Designing an antibody Fv against a MoaD/ThiS family protein

How does an antibody hold on to a surface rich in arginine and lysine? These side chains end in positive charges but reach them through flexible, largely nonpolar stems, and here they lie among hydrophobic residues, acidic groups and exposed strand backbone. Our target is a MoaD/ThiS family protein from a Candidatus Bathyarchaeota archaeon. All the structures and outcomes that follow are computed predictions, and none is an experimental measurement.

The target sequence: MSVTVKFVGSLRNLTGRGRITLKVDGEKALKEIIDMIIKDFPKTNVLLDPELKNPKPNTLIIVNEKEISVLNGLETIIKDGDEIVFVPVSHGG

The starting Fv: VH: EVQLVQSGAEVKKPGSSVKVSCKASGGSFKNASISWVRQAPGQGLEWMGGYIPVFRTTNYAQKFQGRVTITADESTSTAYMELSSLRSEDTAVYYCARTELIKNGNIYVESYENTYWGQGTLVTVSS VL: DIQMTQSPSSLSASVGDRVTITCRASQSIYDELNWYQQKPGKAPKLLIYDADFLKSGVPSRFSGSGSGTDFTLTISSLQPEDFATYYCQQHYYYTYTFGQGTKLEIK

We mark binder residues HC for the heavy chain and LC for the light, numbering sequentially along each chain rather than by an antibody scheme. At the start, HC CDR3 pairs its backbone with target Thr21 and Lys23, while the LC loops face target Lys6, Arg12, Arg17 and Arg19. Each mutant is built on the best design so far, the incumbent, and compared with it.

Mutant 1. We begin with HC N104R/LC Y92D, which scores above the starting design. In CDR3, HC Arg104 keeps the asparagine's hydrogen bond to the backbone of target Asp40 and adds packing against target Asp40 and Phe41. LC Tyr92, also in a CDR3, lies against target Lys6 and hydrogen-bonds to target Glu83; the aspartate instead forms a salt bridge with that lysine, though it sits near the glutamate's like charge. Either substitution could supply the gain, and both are carried forward.

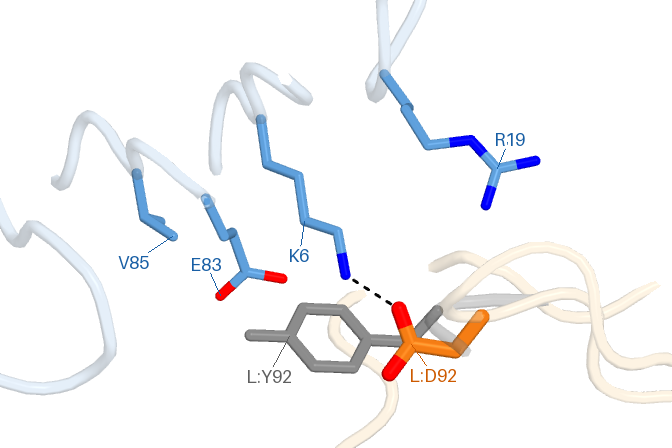
LC Y92D near target Lys6, Arg19, Glu83 and Val85, with the old side chain gray, the new one orange and target residues blue. Dashes in these pictures mark polar contacts in a single prediction; the text goes by what most predictions agree on, which may be fewer bonds.

Mutant 2. With HC F55L, in CDR2, the modelled interaction gets weaker. The phenylalanine rests on target Ser2, Thr21 and Lys23, whereas leucine no longer reaches the serine. A broad ring probably covers this strand surface better than a smaller, branched side chain. We keep HC Phe55.

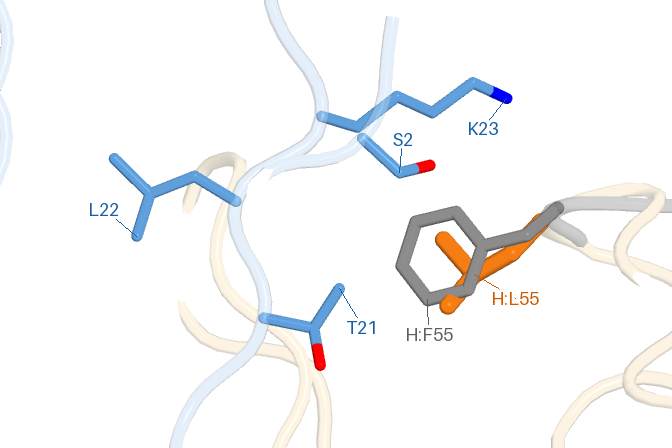
HC F55L beside target Ser2, Thr21, Leu22 and Lys23.

Mutant 3. HC Y108K/HC Y112E/LC Y93D scores far below the incumbent. Of these CDR3 tyrosines, HC Tyr108 pairs its backbone with target Thr21 and leans on target Lys23, HC Tyr112 grazes target Arg17 and Arg19, and LC Tyr93 hydrogen-bonds to target Glu83. The mutant cannot be placed reliably, so we have no new contacts to read. Lysine beside lysine and aspartate beside glutamate may repel, but we cannot single out a culprit.

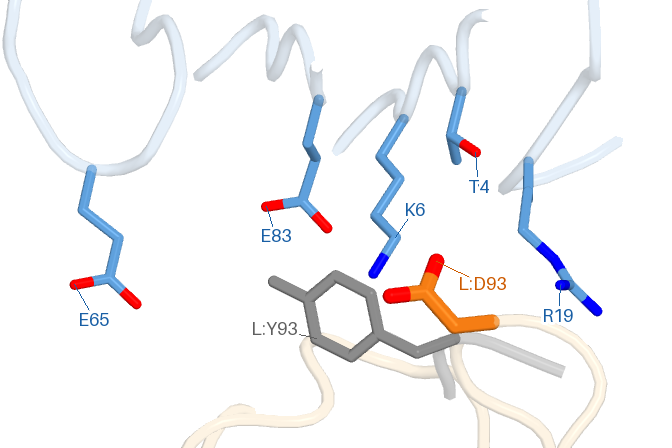
LC Y93D with target Thr4, Lys6, Arg19, Glu65 and Glu83.

Mutant 4. LC Y94E, in CDR3, scores about level with the incumbent. The tyrosine lies against target Arg19 and hydrogen-bonds to target Thr21, while the glutamate finds no lasting partner. Elsewhere, HC Phe55 picks up target Leu22. Perhaps the tyrosine contributes little, or the new packing offsets its loss. The incumbent stays.

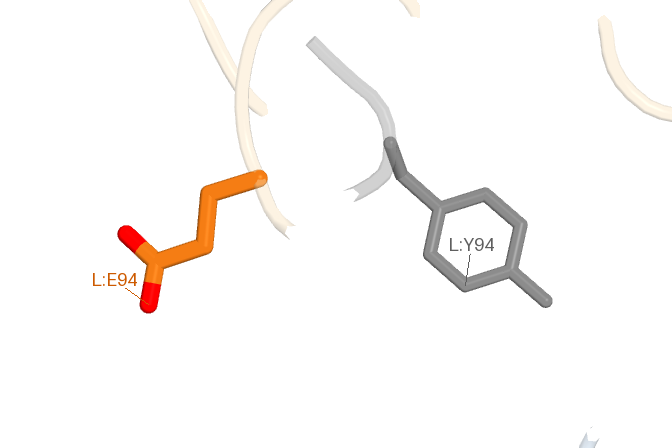
LC Y94E, with the old binder laid onto the new pose and no target residue near enough to draw.

Mutant 5. For HC G105K/HC E110Y/LC E32D, the modelled interaction gets much weaker. In the incumbent's CDR3, HC Gly105 just brushes target Asp40, and HC Glu110 forms a salt bridge with target Arg19. In CDR1, LC Glu32 bridges to both target Lys6 and Arg19. No trustworthy arrangement emerges for the mutant. Removing one acid and shortening another may leave that arginine poorly paired, although replacing the glycine could also distort its loop.

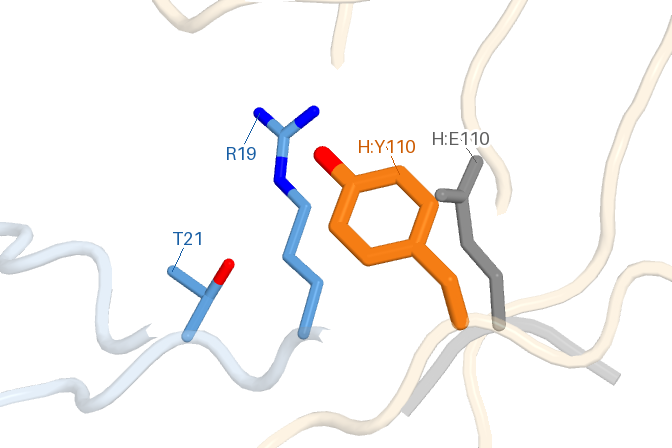
HC E110Y beside target Arg19 and Thr21.

Mutant 6. Now take LC D31E, in CDR1, which scores above the incumbent. The aspartate rests against target Arg12 and forms a salt bridge with it. Glutamate keeps the packing but trades the bridge for a hydrogen bond to the backbone of target Gly9, and HC Val54 gains a backbone hydrogen bond with target Lys23. The extra methylene may let the acid reach the target loop more comfortably. We carry LC Glu31 forward.

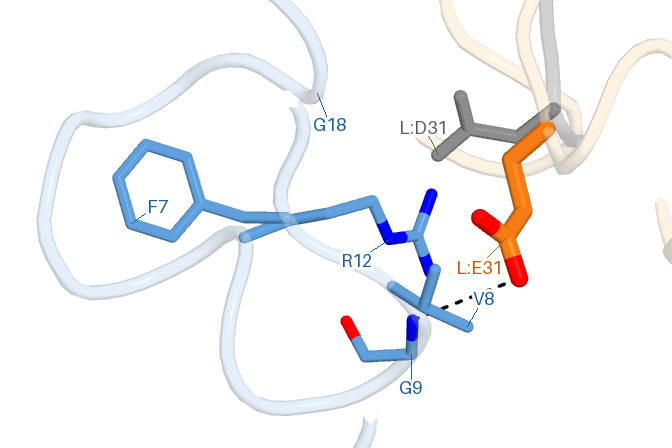
LC D31E among target Phe7, Val8, Gly9, Arg12 and Gly18.

Mutant 7. The pair LC F53S/LC Y93F scores below the incumbent. In CDR2, serine gives up the ring's contact with target Arg12. In CDR3, phenylalanine still touches target Glu83 but lacks the hydroxyl to hydrogen-bond with it. LC Asp50 also loses its bond to the backbone of target Gly18. Any of these losses could matter, and neither substitution is kept.

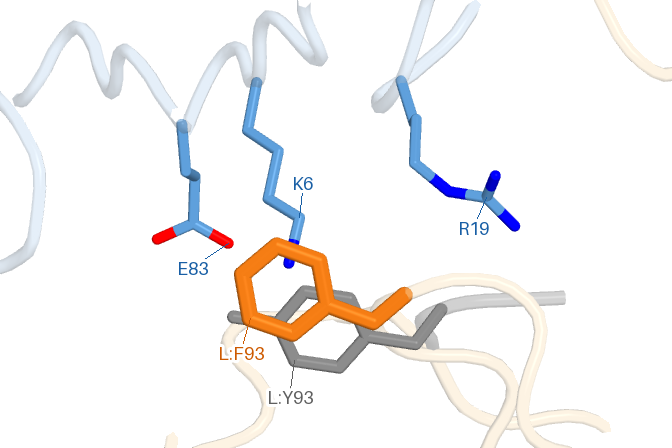
LC Y93F with target Lys6, Arg19 and Glu83.

Mutant 8. HC F55T makes the modelled interaction much weaker. Where the ring covers target Thr21 and Lys23, threonine only skims target Ser2. The other chain suffers too, as LC Glu32 loses its salt bridge to target Lys6 and framework LC Tyr49 leaves target Arg17. Together with the leucine result, this suggests that bulk here helps seat the whole Fv.

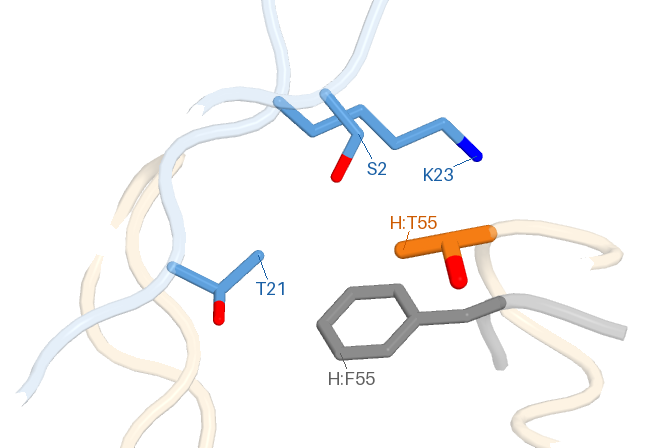
HC F55T beside target Ser2, Thr21 and Lys23.

Mutant 9. With LC H91T, in CDR3, the modelled interaction gets stronger. Histidine and threonine make the same backbone hydrogen bond with target Arg19, so the contacts do not explain the gain. LC Thr91 joins the incumbent.

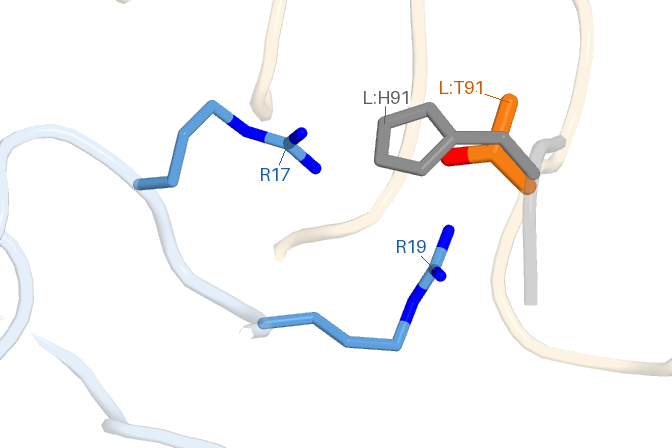
LC H91T near target Arg17 and Arg19.

Mutant 10. HC T58L/HC Y112F/LC Y30L scores above the incumbent. HC position 58, in CDR2, has no persistent contact with the target before or after. HC Phe112 lies against target Arg17 just as the tyrosine does. In CDR1, LC Leu30 keeps the tyrosine's packing with target Lys6 and Val8 but lets go of target Val85, and HC Asn106 slips away from target Met36. The contacts offer no clear reason for the improvement, and all three substitutions go forward together.

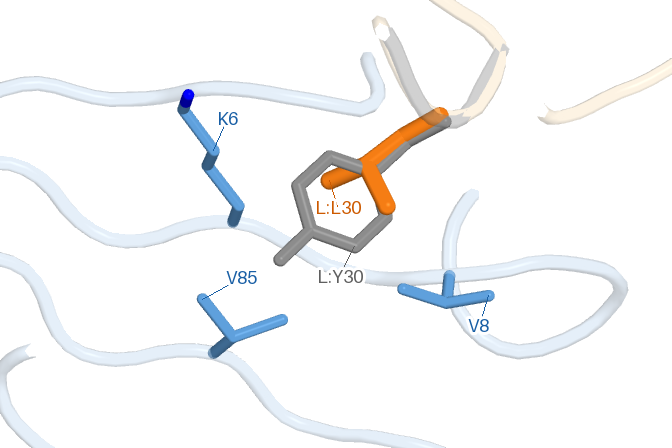
LC Y30L with target Lys6, Val8 and Val85.

Mutant 11. LC F53G scores far below the incumbent. Glycine leaves nothing to rest against target Arg12. HC Phe55 gains target Leu22 and LC Asp92 gains a backbone hydrogen bond with target Lys6, but LC Glu32 loses its bridge to that lysine and LC Tyr49 loses target Arg17. This lone substitution suggests that the ring's cover of the arginine matters, though glycine's flexibility may add to the cost.

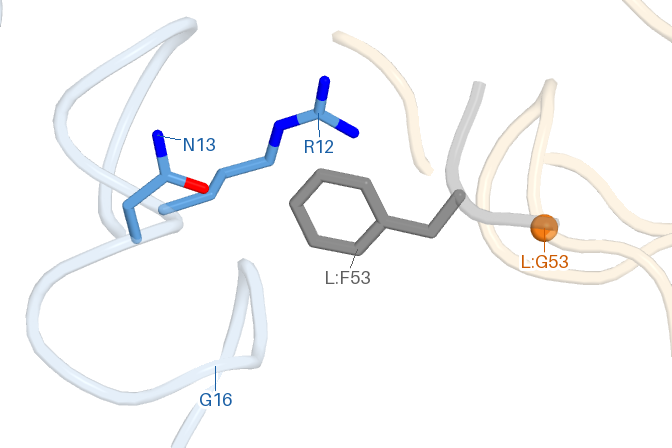
LC F53G near target Arg12, Asn13 and Gly16.

Mutant 12. When we combine HC V109D/LC F53D, the modelled interaction gets far weaker. HC Val109, in CDR3, nestles against target Arg17, Ile20 and Phe41, and LC Phe53 against target Arg12. The mutant's position on the target is too uncertain to interpret. Although both acids replace neighbours of arginines, they remove nonpolar surface, and burying a charge beside isoleucine and phenylalanine is likely to be costly.

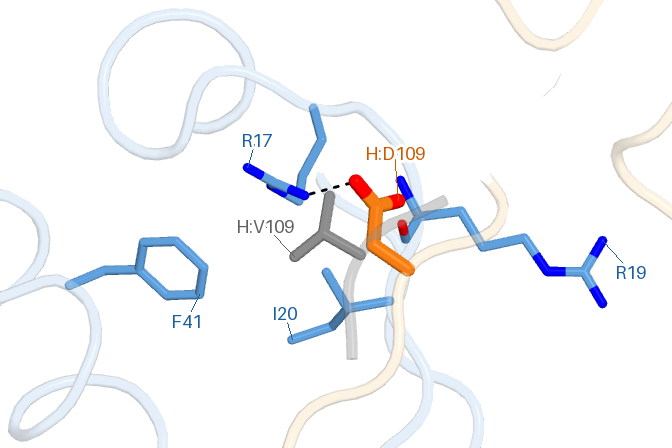
HC V109D among target Arg17, Arg19, Ile20 and Phe41.

Mutant 13. HC V109I leaves the modelled interaction essentially unchanged. Isoleucine meets the same target residues as valine: Arg17, Ile20 and Phe41. The patch seems to accept an extra carbon without rewarding it, and we stay with valine.

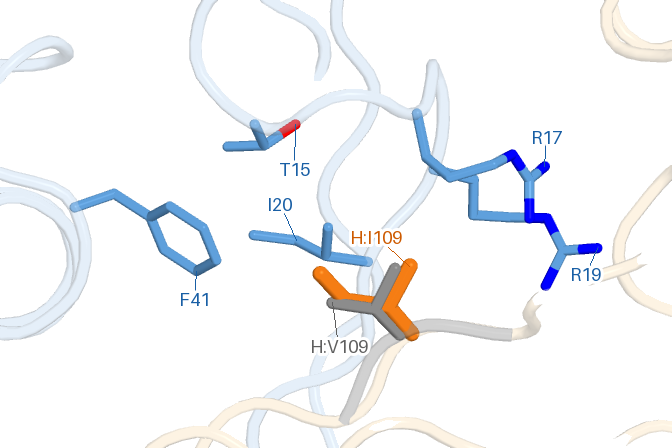
HC V109I with target Thr15, Arg17, Arg19, Ile20 and Phe41.

Mutant 14. The combination HC F55S/HC F112M/LC E32D scores far below the incumbent. HC Ser55 makes only glancing contact where the ring covers target Ser2, Thr21 and Lys23. HC Met112 still lies on target Arg17, while the shorter LC Asp32 keeps the bridge to target Lys6 but loses target Arg19. A new backbone hydrogen bond between HC Val54 and target Lys23 does not compensate. The loss fits the earlier replacements of HC Phe55, but the other substitutions may share the blame.

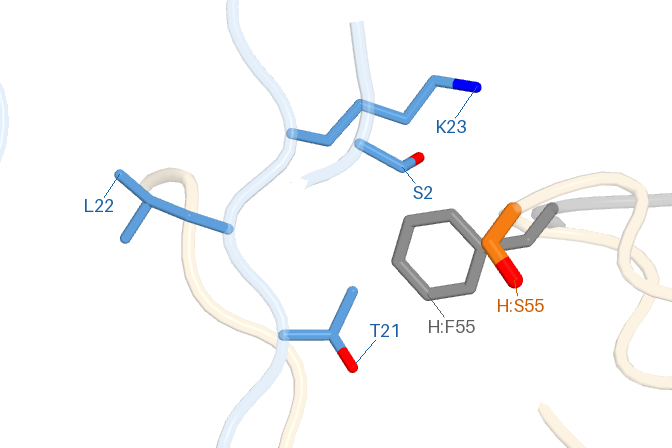
HC F55S beside target Ser2, Thr21, Leu22 and Lys23.

Mutant 15. LC F53Y/LC D92E scores about the same as the incumbent. LC Tyr53 keeps the ring on target Arg12, touches target Gly16 and adds hydrogen bonds to target Asn13. LC Glu92 retains the salt bridge to target Lys6 but approaches the like charge of target Glu83. Other contacts appear elsewhere, while HC Phe55 loses target Ser2. The added hydrogen bonds bring no net benefit, perhaps because they merely replace bonds to water, and neither substitution is adopted.

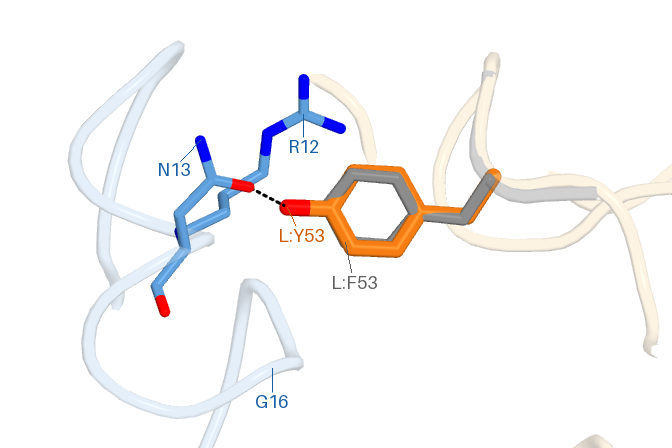
LC F53Y near target Arg12, Asn13 and Gly16.

Mutant 16. With LC D92E alone, the modelled interaction holds roughly steady. Again the bridge to target Lys6 survives and the longer acid nears target Glu83. HC Val54 and LC Tyr94 gain hydrogen bonds with target Lys23 and Thr21 respectively, and HC Phe55 loses target Ser2. Comparison with the previous mutant suggests that LC F53Y is close to neutral as well. We keep LC Asp92.

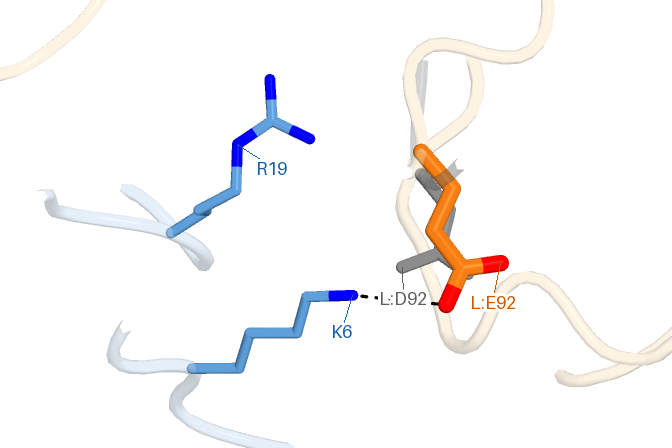
LC D92E with target Lys6 and Arg19.

Our best design is therefore mutant 10, which carries HC T58L/N104R/Y112F and LC Y30L/D31E/H91T/Y92D. It scores far above the start, and its interface is predicted with confidence.

Its sequence: VH: EVQLVQSGAEVKKPGSSVKVSCKASGGSFKNASISWVRQAPGQGLEWMGGYIPVFRTLNYAQKFQGRVTITADESTSTAYMELSSLRSEDTAVYYCARTELIKRGNIYVESFENTYWGQGTLVTVSS VL: DIQMTQSPSSLSASVGDRVTITCRASQSILEELNWYQQKPGKAPKLLIYDADFLKSGVPSRFSGSGSGTDFTLTISSLQPEDFATYYCQQTDYYTYTFGQGTKLEIK

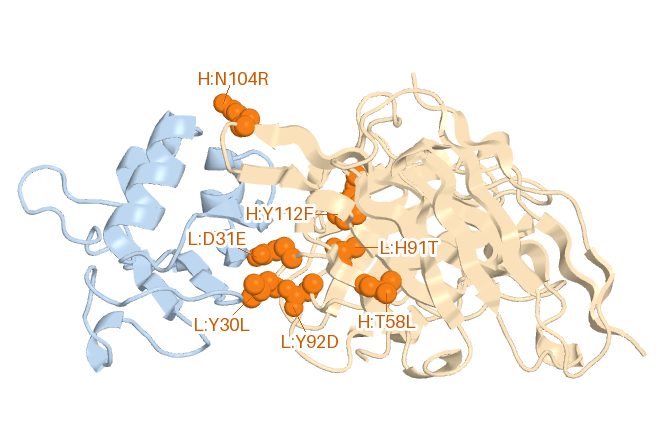
The final complex, with the target pale blue, the binder pale orange and side chains that differ from the start as orange spheres.

So what does this target want? The predictions favor an HC CDR3 that pairs with the target strand through the backbones of HC Asn106 and Tyr108, and sets nonpolar side chains at HC 107 and 109 against target Ile20 and Phe41. Valine and isoleucine serve about equally at HC 109. They also favor aromatic rings in both CDR2 loops: phenylalanine at HC 55 over target Thr21 and Lys23, and phenylalanine or tyrosine at LC 53 against target Arg12.

Around this packing, the favored design places acids by the basic residues: LC Asp52 by target Arg12, LC Asp50 by target Arg17, HC Glu110 and LC Glu32 by target Arg19, and LC Glu32 and Asp92 by target Lys6. LC Glu31 and LC Thr91 each improve the prediction alone, whereas the other retained substitutions are supported only in groups. The clearest thing to avoid is replacing either CDR2 ring with a smaller side chain. The combined mutants also caution against shortening or removing the acids around target Arg19, and against swapping packing residues for charged ones, even where an arginine lies next door.